# Mutating an antibody Fv against the toxin RelE

The target was RelE, the toxin of a bacterial addiction module. The site on it combined a helix face, strands bearing hydrophobic and basic side chains, and neighbouring loops.

Target sequence, possibly a single domain: MSYDLILTDNFKKEAKKLLKKYASLKLELAELGELLQENPTLGISLGNGVFKIRLAVASKNKGKSGGMRILYLVRIINQKIYLFSIFDKSEKESISAKDITEILKMKTFYNTKPTSKS

Starting antibody Fv: VH: QVQLQQSGPGLVKPSQTLSLTCGISGDSVSSSYSAWNWLRQSPSRGLEWLGRTYYIYGWSNDYAVSMKSRITINPDTSRNQFSLQLNSVTPEDTAVYYCARGRRLGPLEYPLYIDVWGRGTLVTVSS VL: QSVLTQPPSASGTPGQRVTISCSGSSSDSGYGQVNWYQQVPGKPPKLLIYYDNKRPSGVSDRFSGSKSGTSASLAISGLQSEDEADYYCEAFEDGDDADVFGGGTKLTVL

Predicted structure:
């Protein structure tokens, strides 16, 4: 029933900068993690099992636009949720379907070494 | 129980401003779990979302692209209500207007569904 | 602008199962989860299904929702005369920060 939540290396890198900038973000991310594990398809579907969430952040300019955007992949076969990108809407435009397709091909997404031994 | 009470004139002349208000009981217009929507319905256009106002770490508005140039939705926390102003109306703006509560979930910026609707106010735009 | 497409009408006889489709046009923008509303003539819409397939308290389990890709479906099993109403799908459209409603389906119970 519950999905495993996995943070990719790219997500960790992007989140590190934002966590330093926005003190409340850790709490909002923790709450989001719980919501996604109970309802993986809660976000806006972008196709191919990829979703986007719009996350409000208390420590980001009260009453101002944006919040954060989080991209994640749901793999139903193994019940995994991969958080693979987070960005501040005020600093970055939306990502196109073509760009998402390219991201899904990246090695970082699988977070594993090549299986040349097996 | 959450209830919504709509008020405003039922007849507006072309080129004037349509103004409606929606009173809220059983909830707060500033609740971070709610978003406050205006919609309209006509036989020719069906059910049409116009816009919303909501409070999550500050006030925000979203407006339908087709309405952006003419619409304003404002909260009034002292009276626990929210309003619709639609400028420069034409007969095509004749419709039943609804206010409605949308629900929000956790830190998500957008509402997920509409659970409470007002009774509707027929507004006719005619000279 | 994004559009949710529904058939303008549907019909069935008492006891039958009827489905109503809701599909979005393709674009770079995405849609949120689909909600369904029932509108009996003379009354405001009422929430019937939310989060693609959840029923609020008080809604009969004869109503069910499903979604696959950009296509959603409302199913009504054991059709009854009181199910005669207009049905609307709705979803959040990310590109414009807007809610989008389908054109509605008038269900007739024969």
């Amino acid at each position: 029933m519950s999905y495993d939540l996995i943070l990719t290396d790219n997500f960790k890198k992007e989140a590190k900068k934002l966590l330093k900038k926005y003190a409340s973000l850790k709490l909002e991310l923790a709450e989001l993690g719980e919501l996604l594990q109970e309802n993986p398809t809660l976000g806006i579907s972008l196709g191919n099992g990829v979703f986007k969430i719009r996350l409000a952040v208390a420590s980001k300019n009260k009453g101002k636009s944006g919040g954060m955007r989080i991209l994640y992949l749901v793999r139903i076969i193994n019940q995994k949720i991969y958080l693979f990108s987070i960005f501040d809407k005020s600093e970055k435009e939306s990502i196109s379907a073509k760009d998402i397709t390219e991201i899904l091909k990246m090695k970082t997404f699988y977070n594993t070494k090549p299986t040349s031994k097996s | 129980q959450v209830q919504l009470q709509q008020s405003g004139p039922g007849l507006v002349k072309p080129s004037q401003t349509l103004s409606l208000t929606c009173g809220i009981s059983g909830d707060s217009v500033s609740s971070s779990y709610s978003a406050w929507n205006w919609l309209r319905q006509s036989p020719s256009r069906g059910l049409e979302w116009l816009g919303r106002t909501y409070y999550i770490y500050g006030w925000s508005n979203d407006y339908a692209v087709s309405m952006k140039s003419r619409i304003t939705i404002n909260p009034d926390t002292s009276r626990n209500q929210f309003s619709l102003q639609l400028n420069s109306v034409t007969p095509e703006d004749t419709a039943v207007y609804y206010c409605a509560r949308g629900r929000r979930l956790g830190p998500l910026e957008y509402p997920l569904y509409i659970d409470v609707w007002g009774r509707g106010t027929l507004v006719t735009v005619s000279s | 602008q994004s559009v949710l497409t529904q058939p303008p009408s549907a019909s069935g006889t008492p006891g039958q199962r009827v489905t109503i489709s809701c599909s979005g046009s393709s674009s770079d923008s995405g849609y949120g989860q689909v909600n369904w509303y029932q509108q009996v003539p003379g009354k405001p819409p009422k929430l019937l299904i939310y989060y693609d397939n959840k029923r609020p308290s008080g809604v009969s389990d004869r109503f069910s929702g499903s979604k696959s890709g950009t296509s959603a479906s409302l199913a009504i099993s054991g059709l009854q005369s009181e199910d005669e109403a207009d049905y609307y799908c709705e979803a959040f459209e990310d590109g414009d920060d807007a809610d989008v409603f389908g054109g509605g389906t008038k269900l007739t119970v024969l």

H: and L: mark the binder's heavy and light chains, each numbered sequentially; unprefixed residues belong to the target. Nothing was measured in a lab: every structure and every effect came from computer prediction. Each design was made from, and compared with, the best so far, called the reference.

## CDR-H3 and CDR-L3 beside the strands

With H:Y110F and L:D94L, the predicted association with the target deteriorated sharply. H:Y110 had rested against I44 and R54, while L:D94 had formed salt bridges with K52 and R54. The mutant could not be placed reliably. Replacing an acid with leucine beside basic residues was a plausible cause, but the pairing left that unproven.

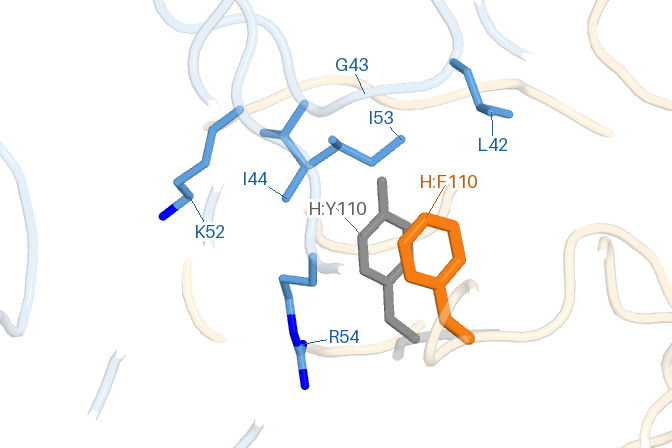
H:Y110F near I44, K52 and R54, with the old side chain gray, the new one orange and target residues blue. Each close-up shows one of several predicted models, with close polar atoms joined by dashes; the text goes by what most predictions agree on, which may be fewer bonds.

Following L:E93D, the binder was predicted to bind about as strongly as before. Neither acid made steady contact with the target, which probably made the shortening harmless. Elsewhere, L:Q33 lost its hydrogen bond to the T41 backbone without evident cost. The reference stayed.

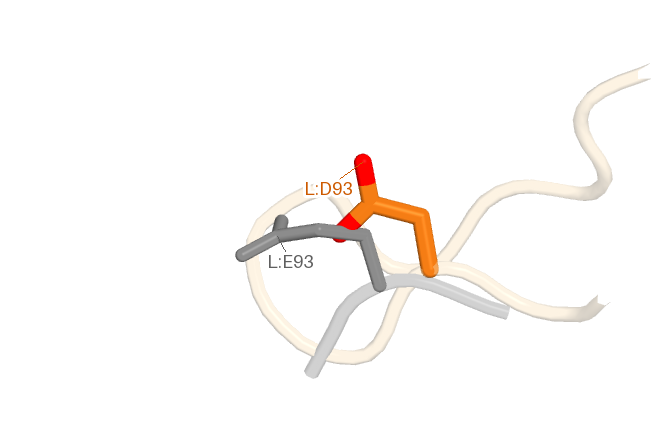
L:E93D, with no target residue near enough to be drawn.

## CDR-H2 and the light-chain loops

H:Y57V was a loss for predicted binding. The tyrosine in CDR-H2 had hydrogen-bonded to E28 and lain against A56, V57 and A58. Valine yielded no trustworthy model of the complex, perhaps because a short, branched side chain could not span that surface.

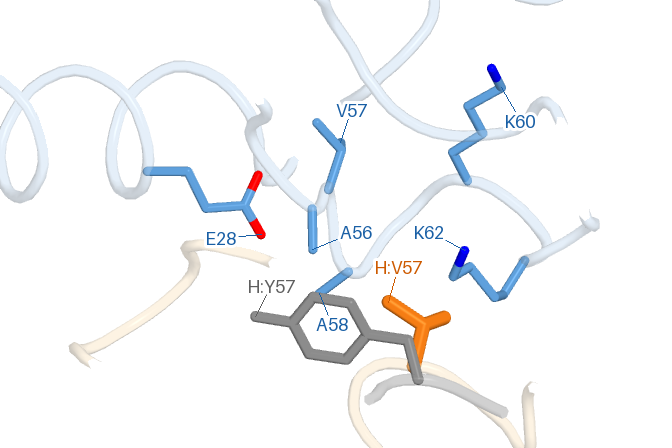
H:Y57V with E28, A56, V57 and A58.

In the H:G58A variant, the modelled bond with the target was about as strong as in the reference. Glycine had made no steady contact, and the added methyl only grazed G63. There seemed to be room here but little to gain, and the mutation was not kept.

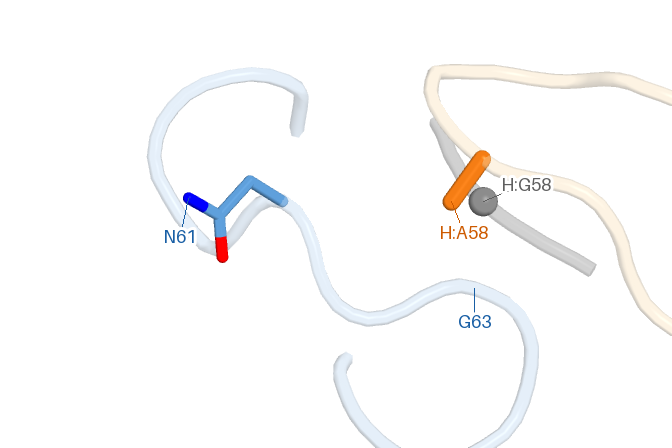
H:G58A with N61 and G63.

With L:Y31L and L:E93D, the computed association weakened, and the binding arrangement became uncertain. Since L:E93D alone had been neutral, suspicion fell on L:Y31L in CDR-L1. The tyrosine had shared a backbone hydrogen bond with S45. Leucine has the same backbone groups, so the ring may have helped hold the loop in position.

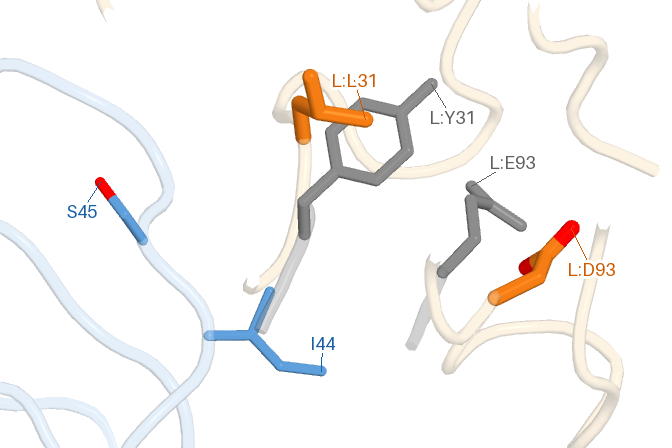
L:Y31L and L:E93D, shown with I44 and S45.

## CDR-H3 and the loops flanking it

Following H:P107N, the binder was predicted to bind more strongly. Proline in CDR-H3 had sat against E28, E31 and L55. Asparagine kept the E28 contact and the backbone hydrogen bond with A56, and added a hydrogen bond to E31. An amide that can donate hydrogen bonds probably suited this acidic helix face better than a nonpolar ring.

Nearby, H:L108 gained contact with L35 and H:P111 with L42, while H:E109 lost its salt bridge to R69 and its contacts with L55 and A56. This design became the reference.

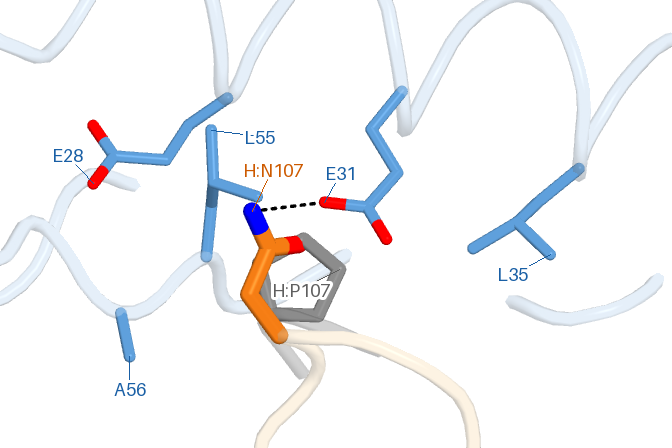
H:P107N among E28, E31, L35, L55 and A56.

Together, L:Y31I and L:F92L were a large loss for predicted binding. L:Y31 had bonded to the S45 backbone, and L:F92 had covered I44 and R54. Isoleucine merely brushed I44 and S45, and leucine only skimmed I44. Smaller aliphatic side chains apparently could not stand in for the rings, though the cost could not be divided between them.

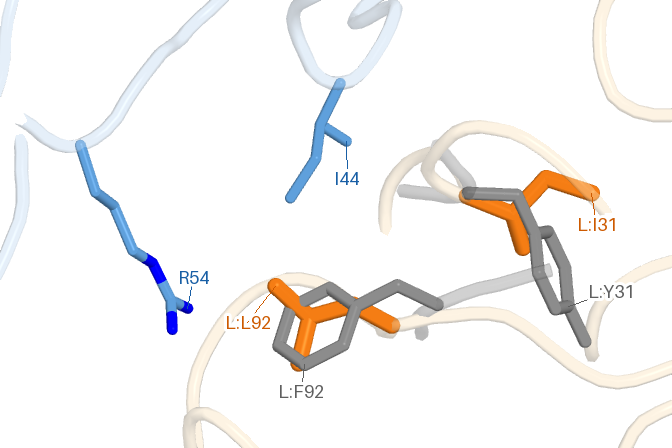
L:F92L and L:Y31I, shown with I44 and R54.

In the H:G106D and L:S29P variant, the modelled bond was weaker than in the reference. Glycine had lightly touched E31 and L35, and serine S45; neither replacement made steady contact. H:E109 also lost its backbone hydrogen bond with R54. An acid near E31 could have been repelled, or proline could have distorted CDR-L1, but neither was tested alone.

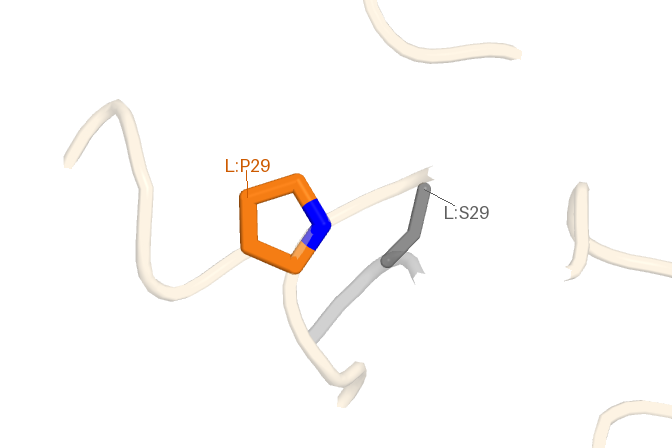
L:S29P, with no target residue within drawing range.

With H:Y110F alone, the predicted association seemed to hold. In this reference, tyrosine had contacted G43, I44, I53 and R54 and hydrogen-bonded to the K52 backbone. Phenylalanine retained only the R54 contact, so the hydroxyl appeared dispensable. That pointed to L:D94L as the trouble in the first design, although the reference had since changed. H:Y110 was retained.

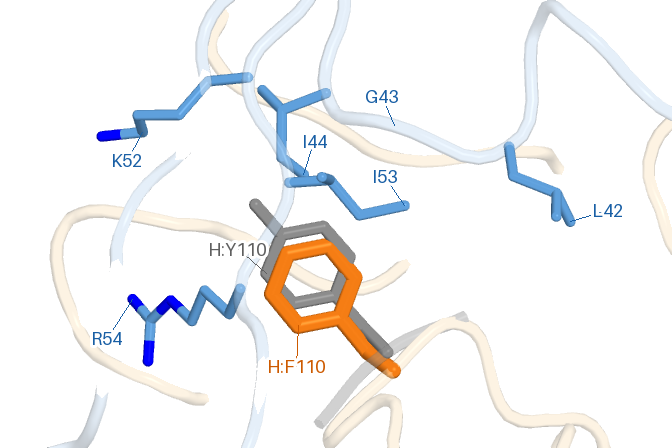
H:Y110F beside G43, I44, K52, I53 and R54.

Following H:L108P, the binder was predicted to bind far more weakly. Proline still met leucine's partners, L35 and I53, and even reached L42. However, the binder shifted on the target, and H:N107 lost the hydrogen bond between its backbone and that of A56. Proline restricts the backbone and lacks an amide hydrogen, so it probably reshaped the loop at a cost that hydrophobic contact could not repay.

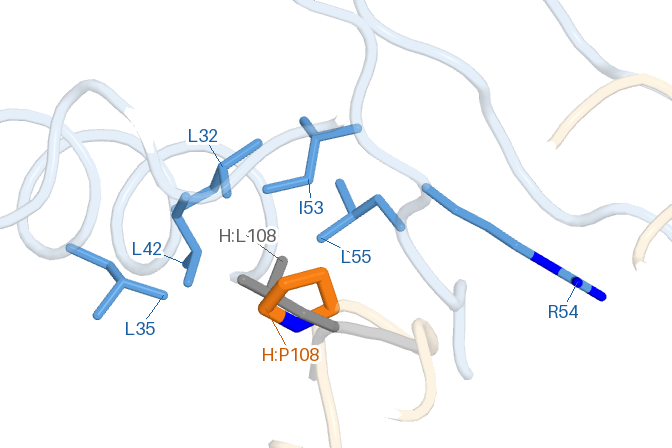
H:L108P among L32, L35, L42, I53 and L55.

## The strand edge and the L42 loop

L:D97N was computed to be binding-neutral. A salt bridge from CDR-L3 to R54 became a hydrogen bond with the same arginine, and H:Y57 gained contact with E28. A polar partner seemed sufficient here, even without charge. The reference was unchanged.

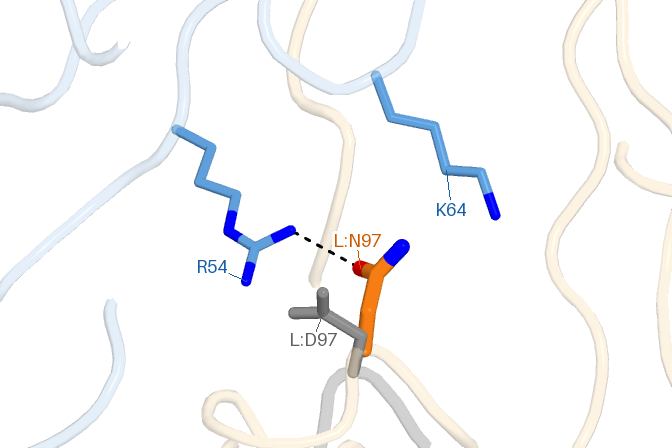
L:D97N with R54 and K64.

In the H:I56L and L:G30N variant, the predicted bond was stronger than in the reference. H:L56 rested on A56 just as isoleucine had. Where glycine had only brushed I44 and S45, L:N30 hydrogen-bonded to the S45 backbone and lay against L46. An amide suits exposed backbone at a strand edge, but neither mutation was isolated, so the credit belonged to the pair. Both entered the reference.

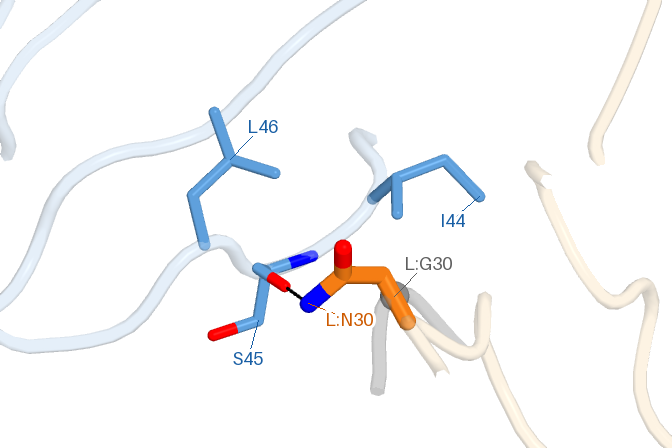
L:G30N alongside I44, S45 and L46.

With L:Q33P, the modelled association improved. Glutamine had hydrogen-bonded to the T41 backbone and touched L42; proline kept only the L42 contact. Across the interface, H:Y57 regained its hydrogen bond to E28, H:N107 met L55 and H:E109 met A56. Proline may have steadied CDR-L1 while offering L42 a nonpolar surface. This design became the reference.

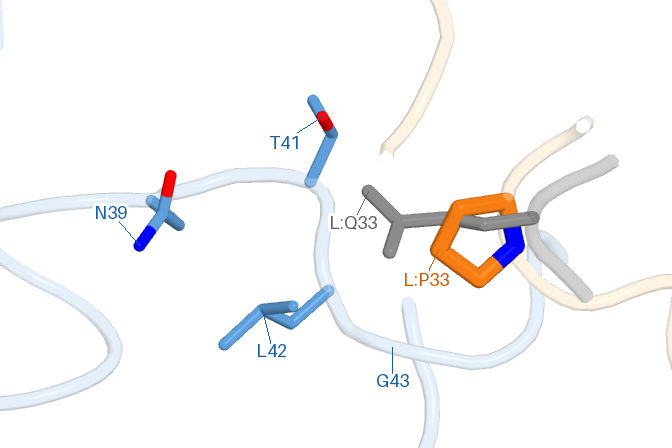
L:Q33P near N39, T41, L42 and G43.

## Around R54 and the helix face

Following H:Y110I, the binder was expected to bind about as strongly as before. Isoleucine preserved the contacts with I44 and R54 but lacked the hydrogen bond that tyrosine now made to the L42 backbone. H:N107 gained a hydrogen bond to E31, while H:Y57 lost its own to E28. As with phenylalanine, hydrophobic bulk seemed enough. The mutation was not carried forward.

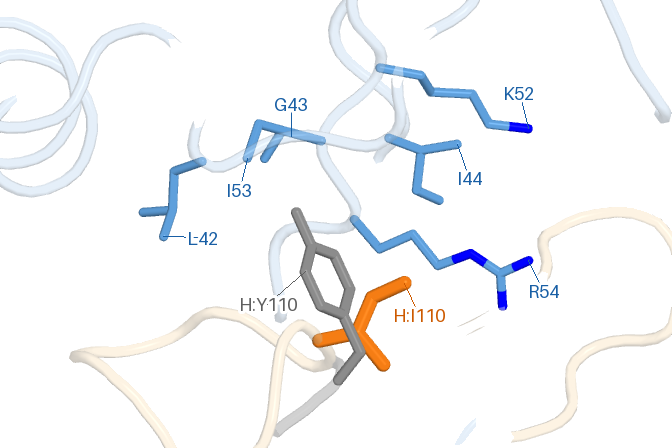
H:Y110I beside L42, I44 and R54.

L:D94Y with L:D97W was a large loss for predicted binding. L:D94 had paired with K52 and R54, and L:D97 with R54. With aromatic rings in their place, no reliable complex emerged. Asparagine had been tolerated at L:97, so the likelier causes were the lost charge at L:94, the added bulk, or both.

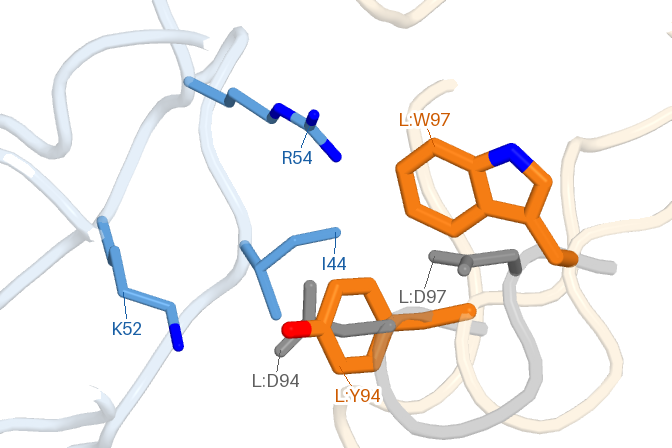
L:D94Y and L:D97W with I44, K52 and R54.

In the H:Y57F and L:P33R variant, the computed bond was far weaker than in the reference, and the binder had no dependable placement. Phenylalanine removed the hydroxyl that had bonded to E28, while arginine put a long, charged side chain where proline had met L42. The E28 bond had lapsed harmlessly with H:Y110I, which cast some suspicion on arginine, but the effects were not separated.

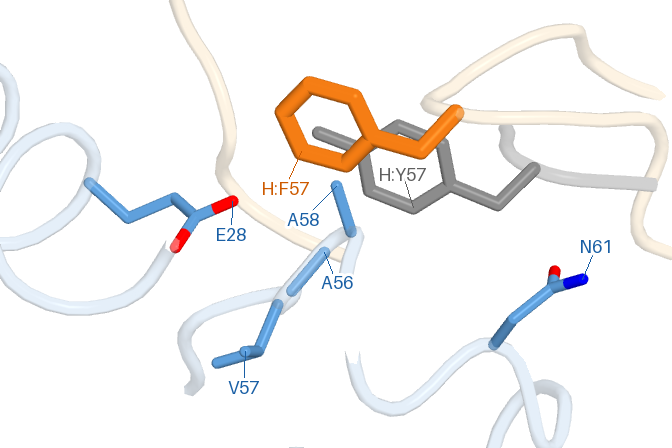
H:Y57F with E28, A56, V57 and A58.

## The whole interface

The best design carried H:I56L, H:P107N, L:G30N and L:Q33P. It was predicted to bind far better than the start, with a confidently modelled interface.

Final sequence: VH: QVQLQQSGPGLVKPSQTLSLTCGISGDSVSSSYSAWNWLRQSPSRGLEWLGRTYYLYGWSNDYAVSMKSRITINPDTSRNQFSLQLNSVTPEDTAVYYCARGRRLGNLEYPLYIDVWGRGTLVTVSS VL: QSVLTQPPSASGTPGQRVTISCSGSSSDSNYGPVNWYQQVPGKPPKLLIYYDNKRPSGVSDRFSGSKSGTSASLAISGLQSEDEADYYCEAFEDGDDADVFGGGTKLTVL

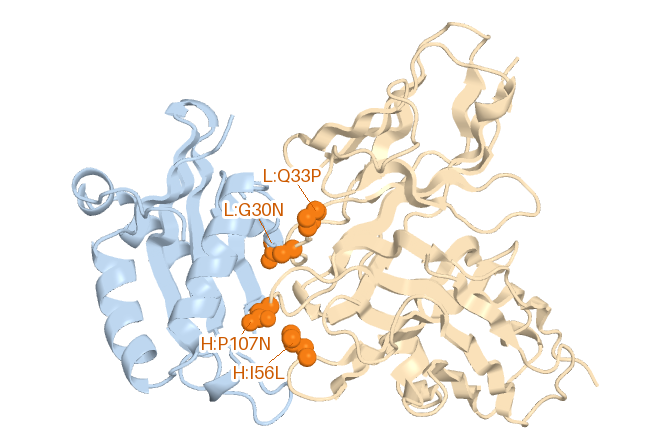
The final complex, with the target pale blue, the binder pale orange and side chains that differ from the start as orange spheres.

## What RelE wanted from a binder

The predictions favored a CDR-H3 that bonded to the target's backbone, through H:N107 at A56 and H:E109 at R54, with H:E109 also pairing with R69. Asparagine at H:107 suited the acidic helix face, where it bonded to E28 in the final model. Leucines at H:105, H:108 and H:112 covered the hydrophobic patch of L35, L42 and I53. H:110 accepted tyrosine, phenylalanine or isoleucine, and H:57 did best with tyrosine over A56 to A58.

On the light chain, the models favored an acid at L:94 facing K52 and R54, an acid or amide at L:97, and aromatic rings at L:31 and L:92, though the support for L:94 and L:92 came from paired mutations. Proline suited L:33 beside L42, and L:N30, introduced with H:L56, added a hold on the strand edge.

The predictions argued most directly against proline at H:108 and valine at H:57. Less certainly, they disfavored replacing the CDR-L3 acids with bulky hydrophobic residues, trading the light-chain rings for aliphatic side chains, or placing arginine against L42.